The starting design was a 126-residue nanobody directed at a putative fimbrial usher from Klebsiella pneumoniae.

Target sequence: MSNFWGAVHPTRGAIVRAEYKTAIGHRVLMTLTRPGGKPVPFGAMASLLKSEENASIVGDGGEVLLSGLPQKGTLQVKWGNGQGQETTCRADYIAHKSAGASGLWNATSVCQ

Starting nanobody: QVQLVESGGGLVQAGDSLRLSCAASGRTISGYIMGWFRQALGKEREFVAVITGNGGFTYYTDSVKGRFTISRDNAKNTVYLQMNSLKPEDTAVYYCARLQILGGLLFRRPEGYGYWGQGTQVTVSS

Structure prediction before any mutation:
Amino acid sequence: MSNFWGAVHPTRGAIVRAEYKTAIGHRVLMTLTRPGGKPVPFGAMASLLKSEENASIVGDGGEVLLSGLPQKGTLQVKWGNGQGQETTCRADYIAHKSAGASGLWNATSVCQ
Amino acid sequence: QVQLVESGGGLVQAGDSLRLSCAASGRTISGYIMGWFRQALGKEREFVAVITGNGGFTYYTDSVKGRFTISRDNAKNTVYLQMNSLKPEDTAVYYCARLQILGGLLFRRPEGYGYWGQGTQVTVSS
């Protein structure tokens, strides 16, 4: 049963991720808005661009907790309209350390 | 390849509690979105609960809210489903799964999940 480390790839990028899974990053509480000021919808999935790992789900108010993030980067965010259509946007962010000193970082960004 | 093995099912009475475990092997589930589904006899597999890799988001189907709690222990490569105040309607085979496809609320649909356990039976008698 031992995992086939790079021998079999049922998912894209598995070997690369296994060899380079030393990702160092921050826990960032992200607040995501759309152009015009409305939050990104509840249930949207957010991740670093081109990454399946550490994806998370947007809650109320456009808030999402992401782990393993660099201090700045680009998120890809996806959600559906309930009729089989999917919307995608990208959010560039710069995270700042929270005053609460819990090891949490914060960012706000417009997803477009 | 990740292998998922559920355990902790059994026969209980209405009002009882059970805790299901989903032990992963072969590869870590740390950092991955994991879900629980259930399938009652003659019915389709239905969403029960989801948890993100860092535990920062959980979500439940309406019929189990307030009674079931999903959690994870990434050090043990394990996801749990604590089921309290069980009802006969909760009778089903319970499956653990790892999300593979992102987007479109796929976390609530079996089609978003690429790896499944073999399931554990939960039977709740009156």
């Amino acid at each position: 049963m031992s995992n086939f480390w790079g021998a079999v790839h049922p998912t894209r990028g598995a070997i690369v991720r296994a060899e380079y899974k030393t990702a160092i990053g921050h826990r960032v509480l992200m607040t995501l808005t759309r152009p015009g000021g409305k939050p990104v919808p509840f249930g949207a999935m957010a991740s670093l661009l081109k990454s399946e790992e550490n994806a998370s789900i947007v809650g109320d108010g456009g808030e999402v907790l992401l782990s393993g993030l660099p201090q700045k980067g680009t998120l890809q965010v996806k959600w559906g309209n309930g009729q089989g259509q999917e919307t995608t946007c990208r959010a560039d962010y710069i995270a700042h350390k929270s005053a609460g000193a819990s090891g949490l970082w914060n960012a706000t960004s417009v997803c477009q | 390849q990740v292998q998922l093995v559920e355990s902790g099912g059994g026969l209980v009475q209405a009002g009882d509690s059970l805790r299901l475990s989903c032990a992963a092997s072969g590869r870590t589930i740390s950092g991955y979105i994991m879900g629980w589904f259930r399938q009652a006899l003659g019915k389709e597999r239905e969403f029960v609960a989801v948890i993100t890799g860092n535990g920062g988001f959980t979500y439940y189907t309406d019929s189990v809210k307030g009674r079931f709690t999903i959690s994870r222990d990434n050090a043990k490569n394990t996801v749990y489903l604590q089921m309290n105040s069980l009802k006969p309607e909760d009778t089903a085979v319970y499956y653990c799964a790892r999300l593979q496809i992102l987007g479109g609320l796929l976390f609530r649909r079996p089609e978003g999940y690429g790896y499944w356990g073999q399931g554990t039976q939960v039977t709740v008698s009156s």

Numbering runs sequentially along each chain, not by an antibody scheme. All structures and outcomes here were computed, and none was tested experimentally.

The nanobody sat on a largely hydrophobic patch, mostly of strands. In CDR1, Gly31 made a backbone-to-backbone hydrogen bond with target Asn54, and Ile33 lay against target Ala55 and Ile57. In CDR2, Thr52 met target Ser56 and Ile57, Asn54 hydrogen-bonded to target Ser67 and the Leu65 backbone, and Phe57 and Tyr59 flanked target Phe42. CDR3 gathered Leu99, Leu102 and Phe107 around target Met45.

Each candidate made swaps in the nanobody and was compared with the baseline, the best design up to that point.

## Candidate 1

With glycine 103 to lysine and leucine 106 to isoleucine adopted, the target was predicted to be held much more tightly. Lys103 made no lasting contact, and Ile106 only brushed target Met45 and Gly82. The pose moved, however: nanobody Ile33 gained target Ser56, Ile101 replaced Leu102 and Phe107 on target Met45, and Leu105 reached target Lys78. The swaps may have helped by reshaping CDR3, though neither was tested alone. This became the baseline.

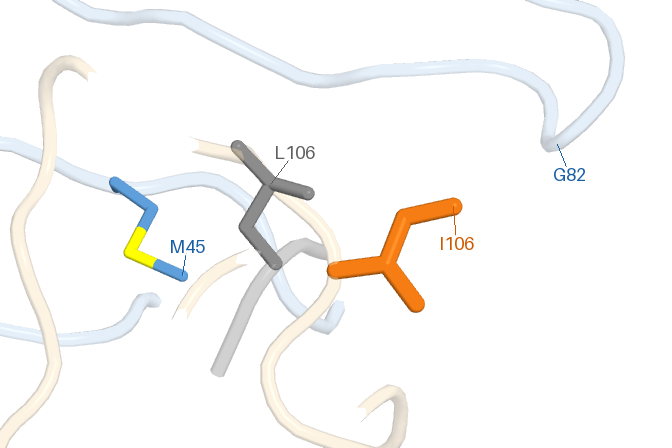
Leucine 106 to isoleucine near target Met45 and Gly82, with the old side chain gray, the new one orange and target residues blue. Each close-up shows one of several predicted models, with close polar atoms joined by dashes; the text counts only contacts that most of the models share.

## Candidate 2

Once glycine 104 to phenylalanine and phenylalanine 107 to isoleucine were in the sequence, predicted affinity was far lower, and no reliable pose emerged. Phe107 had covered target Phe42, Gly43 and Ile57, a span isoleucine may be too small for. A ring replacing Gly104, which grazed target Met45, could also have crowded the loop.

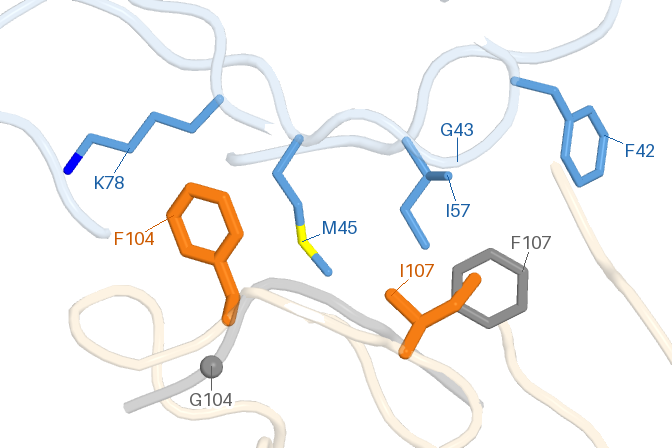
Phenylalanine 107 to isoleucine and glycine 104 to phenylalanine, overlaid on the earlier pose near target Phe42, Gly43, Met45 and Ile57.

## Candidate 3

Our model suggested that tyrosine 32 to arginine with glycine 56 to histidine hindered recognition. His56 made fuller contact with target Leu65 than glycine had, but Arg32 only skimmed target Glu53, where the tyrosine had rested. The pose shifted, costing Gly31 its bond to target Asn54 and replacing Ile101 with Leu102 on target Met45. Those losses may have outweighed the gains, and the baseline stayed.

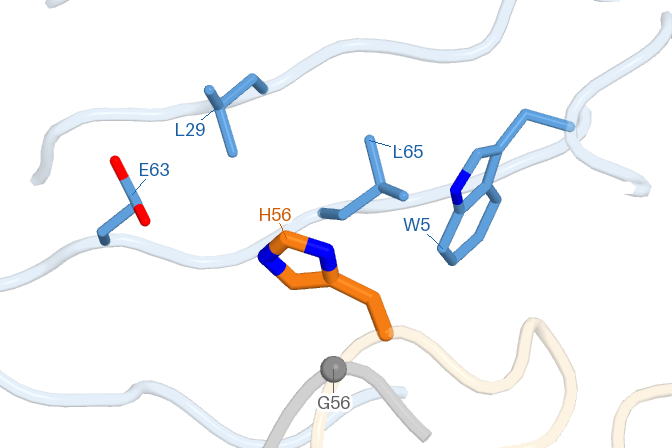
Glycine 56 to histidine near target Trp5, Leu29, Glu63 and Leu65.

## Candidate 4

With isoleucine 33 to leucine, leucine 102 to methionine and leucine 105 to phenylalanine, the predicted hold was much weaker. Leu33 kept target Ile57 but lost Ala55 and Ser56. Phe105 left target Lys78, Trp79 and Glu86 for Met45, which Met102 also reached, while Ile101 lost it in a shifted pose. All three swaps stayed hydrophobic, so shape was the likelier problem.

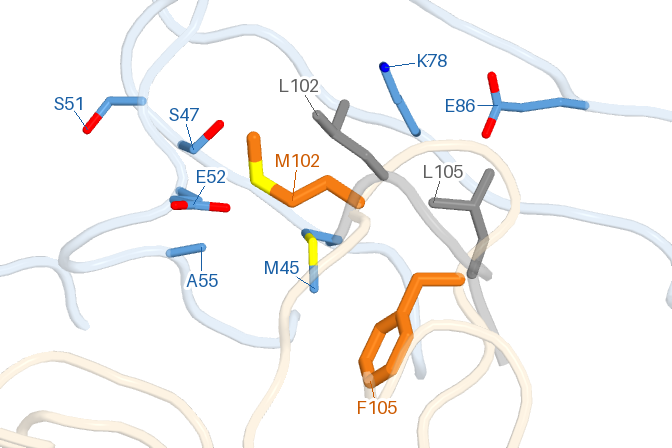
Leucine 105 to phenylalanine and leucine 102 to methionine near target Met45, Glu52, Lys78 and Glu86.

## Candidate 5

Once serine 30 to glycine and leucine 105 to serine were introduced, computed affinity fell sharply. Ser30 had had only a faint contact to lose, with target Glu53. Ser105 made a backbone hydrogen bond to target Gly43 but abandoned Lys78, Trp79 and Glu86, and Ile101 again came off target Met45. A small polar group probably could not replace leucine's nonpolar surface there.

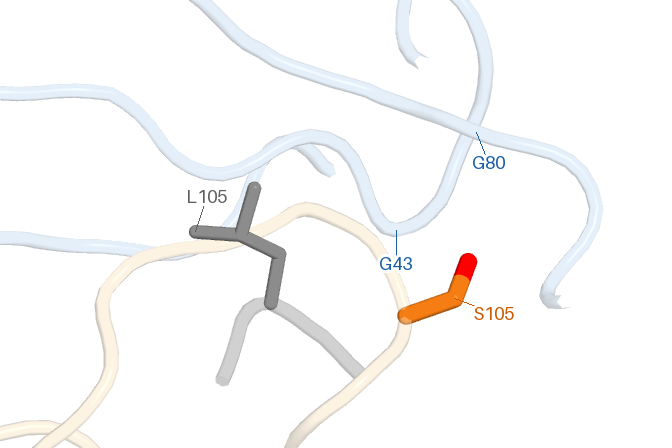
Leucine 105 to serine near target Gly43 and Gly80, with the old binder overlaid on the new pose.

## Candidate 6

The model suggested that tyrosine 59 to valine with leucine 102 to lysine severely hindered recognition, and it could not place the nanobody reliably. Valine removed the ring that had met target Phe42. Leu102 had leaned on target Glu52, and a possible charge pairing from lysine was evidently not enough to rescue the candidate.

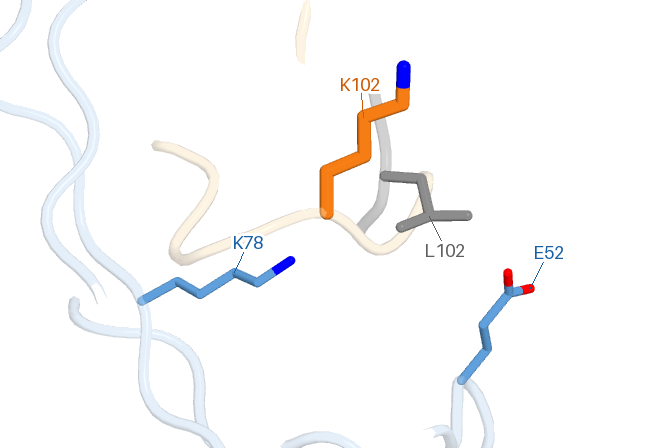
Leucine 102 to lysine, overlaid on the earlier pose near target Glu52 and Lys78.

## Candidate 7

With glycine 31 to leucine and tyrosine 32 to tryptophan, the target was expected to be held far more weakly. Leu31 reached target Glu53 but lost the backbone bond to target Asn54, and Trp32 found no stable partner. Added bulk in CDR1 may have driven the change in pose, which also pulled Leu105 off target Lys78 and Trp79.

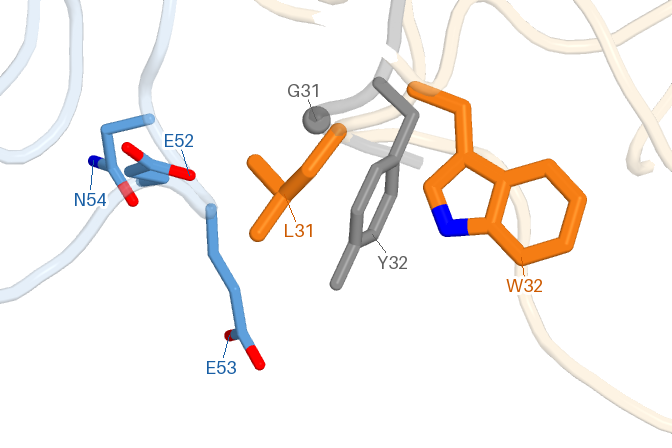
Glycine 31 to leucine and tyrosine 32 to tryptophan near target Glu52, Glu53 and Asn54.

## Candidate 8

Once arginine 109 to tyrosine and proline 110 to glutamate were in place, predicted affinity was much lower, with the pose left uncertain. Arg109 had rested against target Gly82 and hydrogen-bonded to its backbone, which a rigid tyrosine may not reproduce. Pro110 had no regular contact but could have braced the loop.

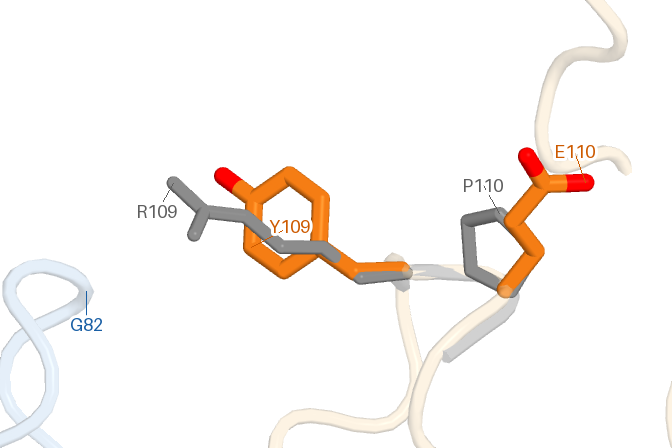
Arginine 109 to tyrosine and proline 110 to glutamate, overlaid on the earlier pose near target Gly82.

## Candidate 9

Our model suggested that tyrosine 32 to phenylalanine with threonine 52 to isoleucine greatly impaired recognition, and it gave no dependable pose. Thr52 had fitted against target Ser56 and Ile57, where isoleucine would add bulk and remove a hydroxyl. Position 32, beside target Glu53, also lost a hydroxyl, so either swap could have mattered.

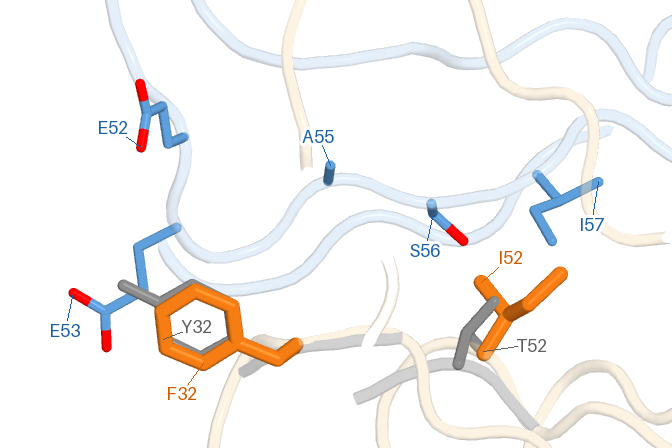
Threonine 52 to isoleucine and tyrosine 32 to phenylalanine, overlaid on the earlier pose near target Glu53, Ser56 and Ile57.

## Candidate 10

With threonine 52 to serine and arginine 109 to leucine, the predicted hold was far weaker and the placement unresolved. Serine kept the hydroxyl but dropped a methyl group that may have filled space beside target Ser56 and Ile57. Leucine's side chain could not hydrogen-bond to target Gly82.

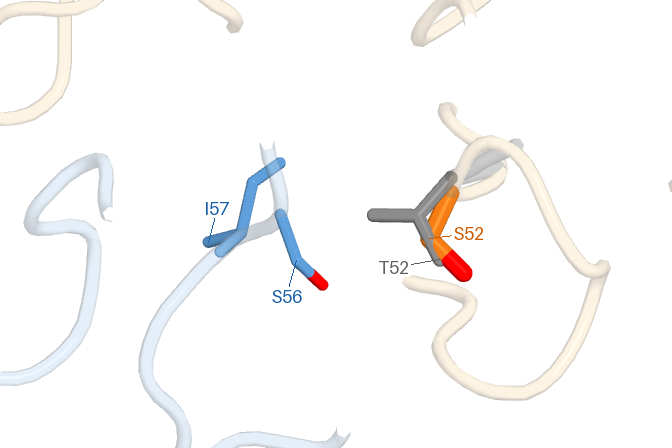
Threonine 52 to serine, overlaid on the earlier pose near target Ser56 and Ile57.

## Candidate 11

Once phenylalanine 57 to threonine and isoleucine 101 to arginine were included, computed affinity dropped steeply and no trustworthy complex formed. Phe57 had spanned target Phe42, Ile57, Val58 and Gly59, and Ile101 had lain on target Met45. Both swaps put polar groups against nonpolar surface, a plausible cause.

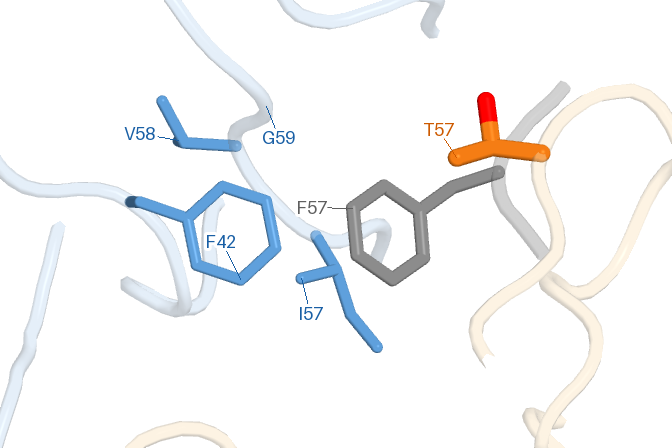
Phenylalanine 57 to threonine, overlaid on the earlier pose near target Phe42, Ile57, Val58 and Gly59.

## Candidate 12

The model suggested that threonine 52 to histidine, phenylalanine 57 to methionine and phenylalanine 107 to methionine together badly hindered recognition, leaving the pose in doubt. All three original residues had contacted target Ile57. Flexible methionines may have been poor substitutes for flat rings, and histidine may have been too large.

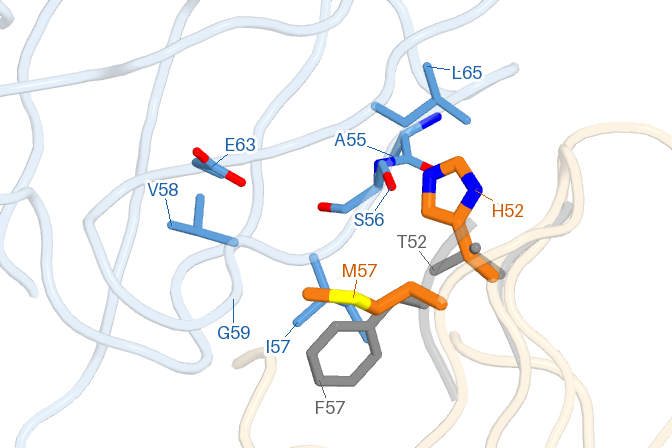
Phenylalanine 57 to methionine and threonine 52 to histidine, overlaid on the earlier pose near target Ser56, Ile57, Val58 and Gly59.

## Candidate 13

With tyrosine 32 to arginine, glycine 56 to histidine and leucine 105 to valine, the target was predicted to be held more tightly. Arg32 lightly touched target Glu52 and Glu53, His56 lay against target Leu65, and Val105 retained target Lys78, Trp79 and Glu86.

Only the valine distinguished this from candidate 3, so it made the difference in that background. Its contacts matched leucine's and did not explain why, though its compact, branched shape may have helped preserve the pose. This became the baseline.

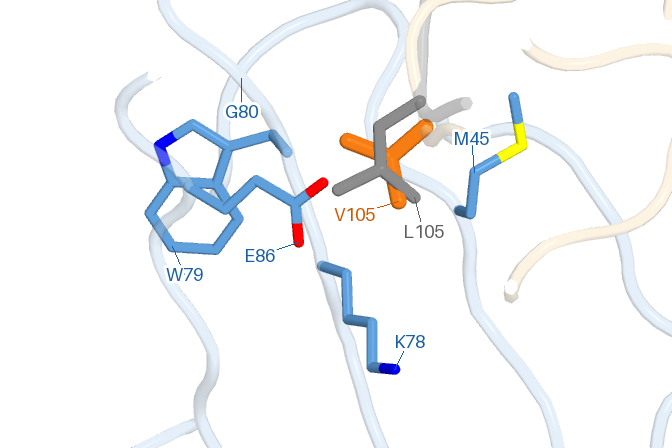
Leucine 105 to valine near target Met45, Lys78, Trp79, Gly80 and Glu86.

## Candidate 14

Once threonine 28 to serine, histidine 56 to glycine and isoleucine 106 to alanine were made, predicted affinity was much lower. Position 28 stayed off the interface. Gly56 only grazed target Leu65, Ala106 lost isoleucine's contact with target Gly80, and Leu102 lost its backbone bond to target Glu52. Trimming two contacting side chains probably caused the decline.

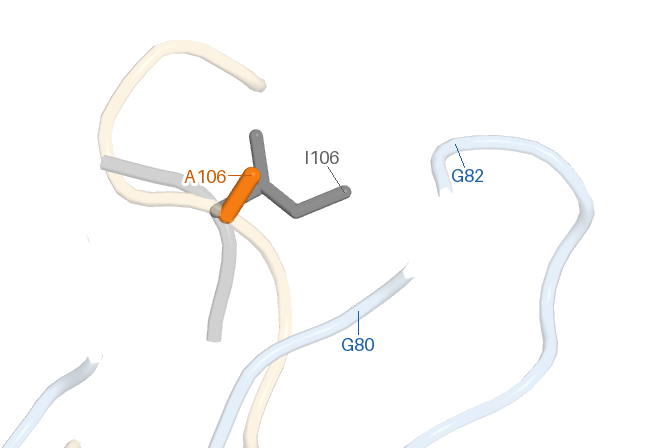
Isoleucine 106 to alanine near target Gly80 and Gly82.

## Candidate 15

Our model suggested that threonine 52 to asparagine with tyrosine 59 to leucine strongly hindered recognition, and it settled on no convincing pose. Asparagine may have fitted poorly against target Ser56 and Ile57, while leucine offered no ring to target Phe42.

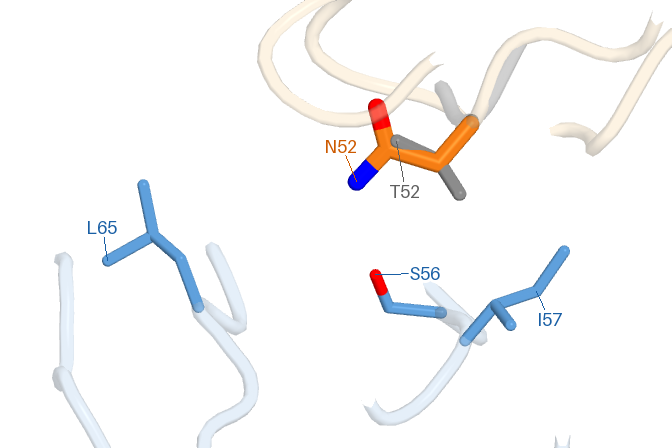
Threonine 52 to asparagine, overlaid on the earlier pose near target Ser56, Ile57 and Leu65.

## Candidate 16

With threonine 28 to serine and threonine 58 to arginine, the predicted hold was about the same, and the baseline was kept. Neither position engaged the target before or after. This also suggested that Ser28 was not behind the decline in candidate 14.

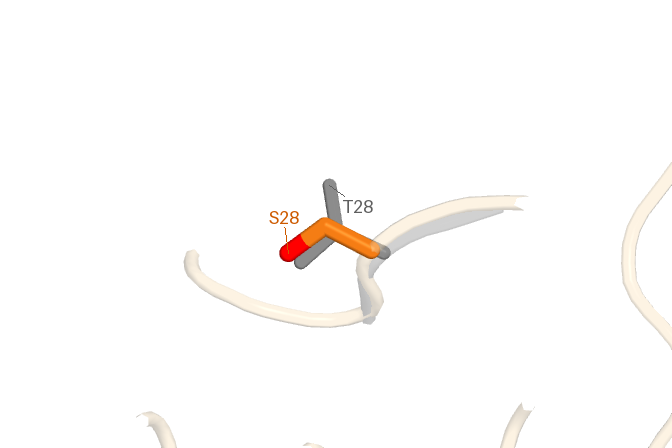
Threonine 28 to serine, with no target residue close enough to be drawn.

## The final design

Candidate 13 was best overall, with a confidently modelled interface and far better predicted binding than the start. It carried Arg32, His56, Lys103, Val105 and Ile106.

Final nanobody: QVQLVESGGGLVQAGDSLRLSCAASGRTISGRIMGWFRQALGKEREFVAVITGNGHFTYYTDSVKGRFTISRDNAKNTVYLQMNSLKPEDTAVYYCARLQILKGVIFRRPEGYGYWGQGTQVTVSS

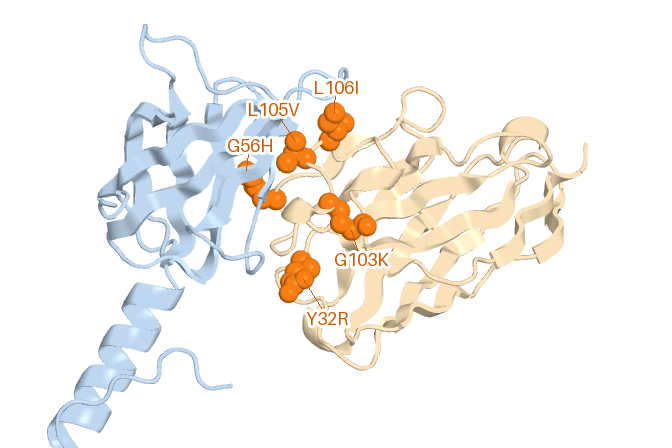
The final complex, with the target pale blue, the nanobody pale orange and side chains that differ from the start as orange spheres.

The predictions favored a closely fitted hydrophobic center: nanobody Ile33, Val50, Thr52, Phe57 and Phe107 around target Ile57, an aromatic Tyr59 at target Phe42, and aliphatic Leu99 and Ile101 on target Met45. At the rim they favored a compact valine at 105 against target Lys78, Trp79 and Glu86, alongside His56 on target Leu65 and Ile106 on target Gly80. Hydrogen bonds tied nanobody Gly31 to target Asn54, nanobody Asn54 to target Leu65 and Ser67, the backbone at 101 and 102 to target Glu52, and Arg109 to target Gly82.

Because swaps came in groups, most single-position lessons remained inferences. Still, the predictions argued against replacing Thr52 or Arg109, removing the rings at 57, 59 and 107, enlarging Gly31 or Gly104, and putting a bulky or polar side chain at 105.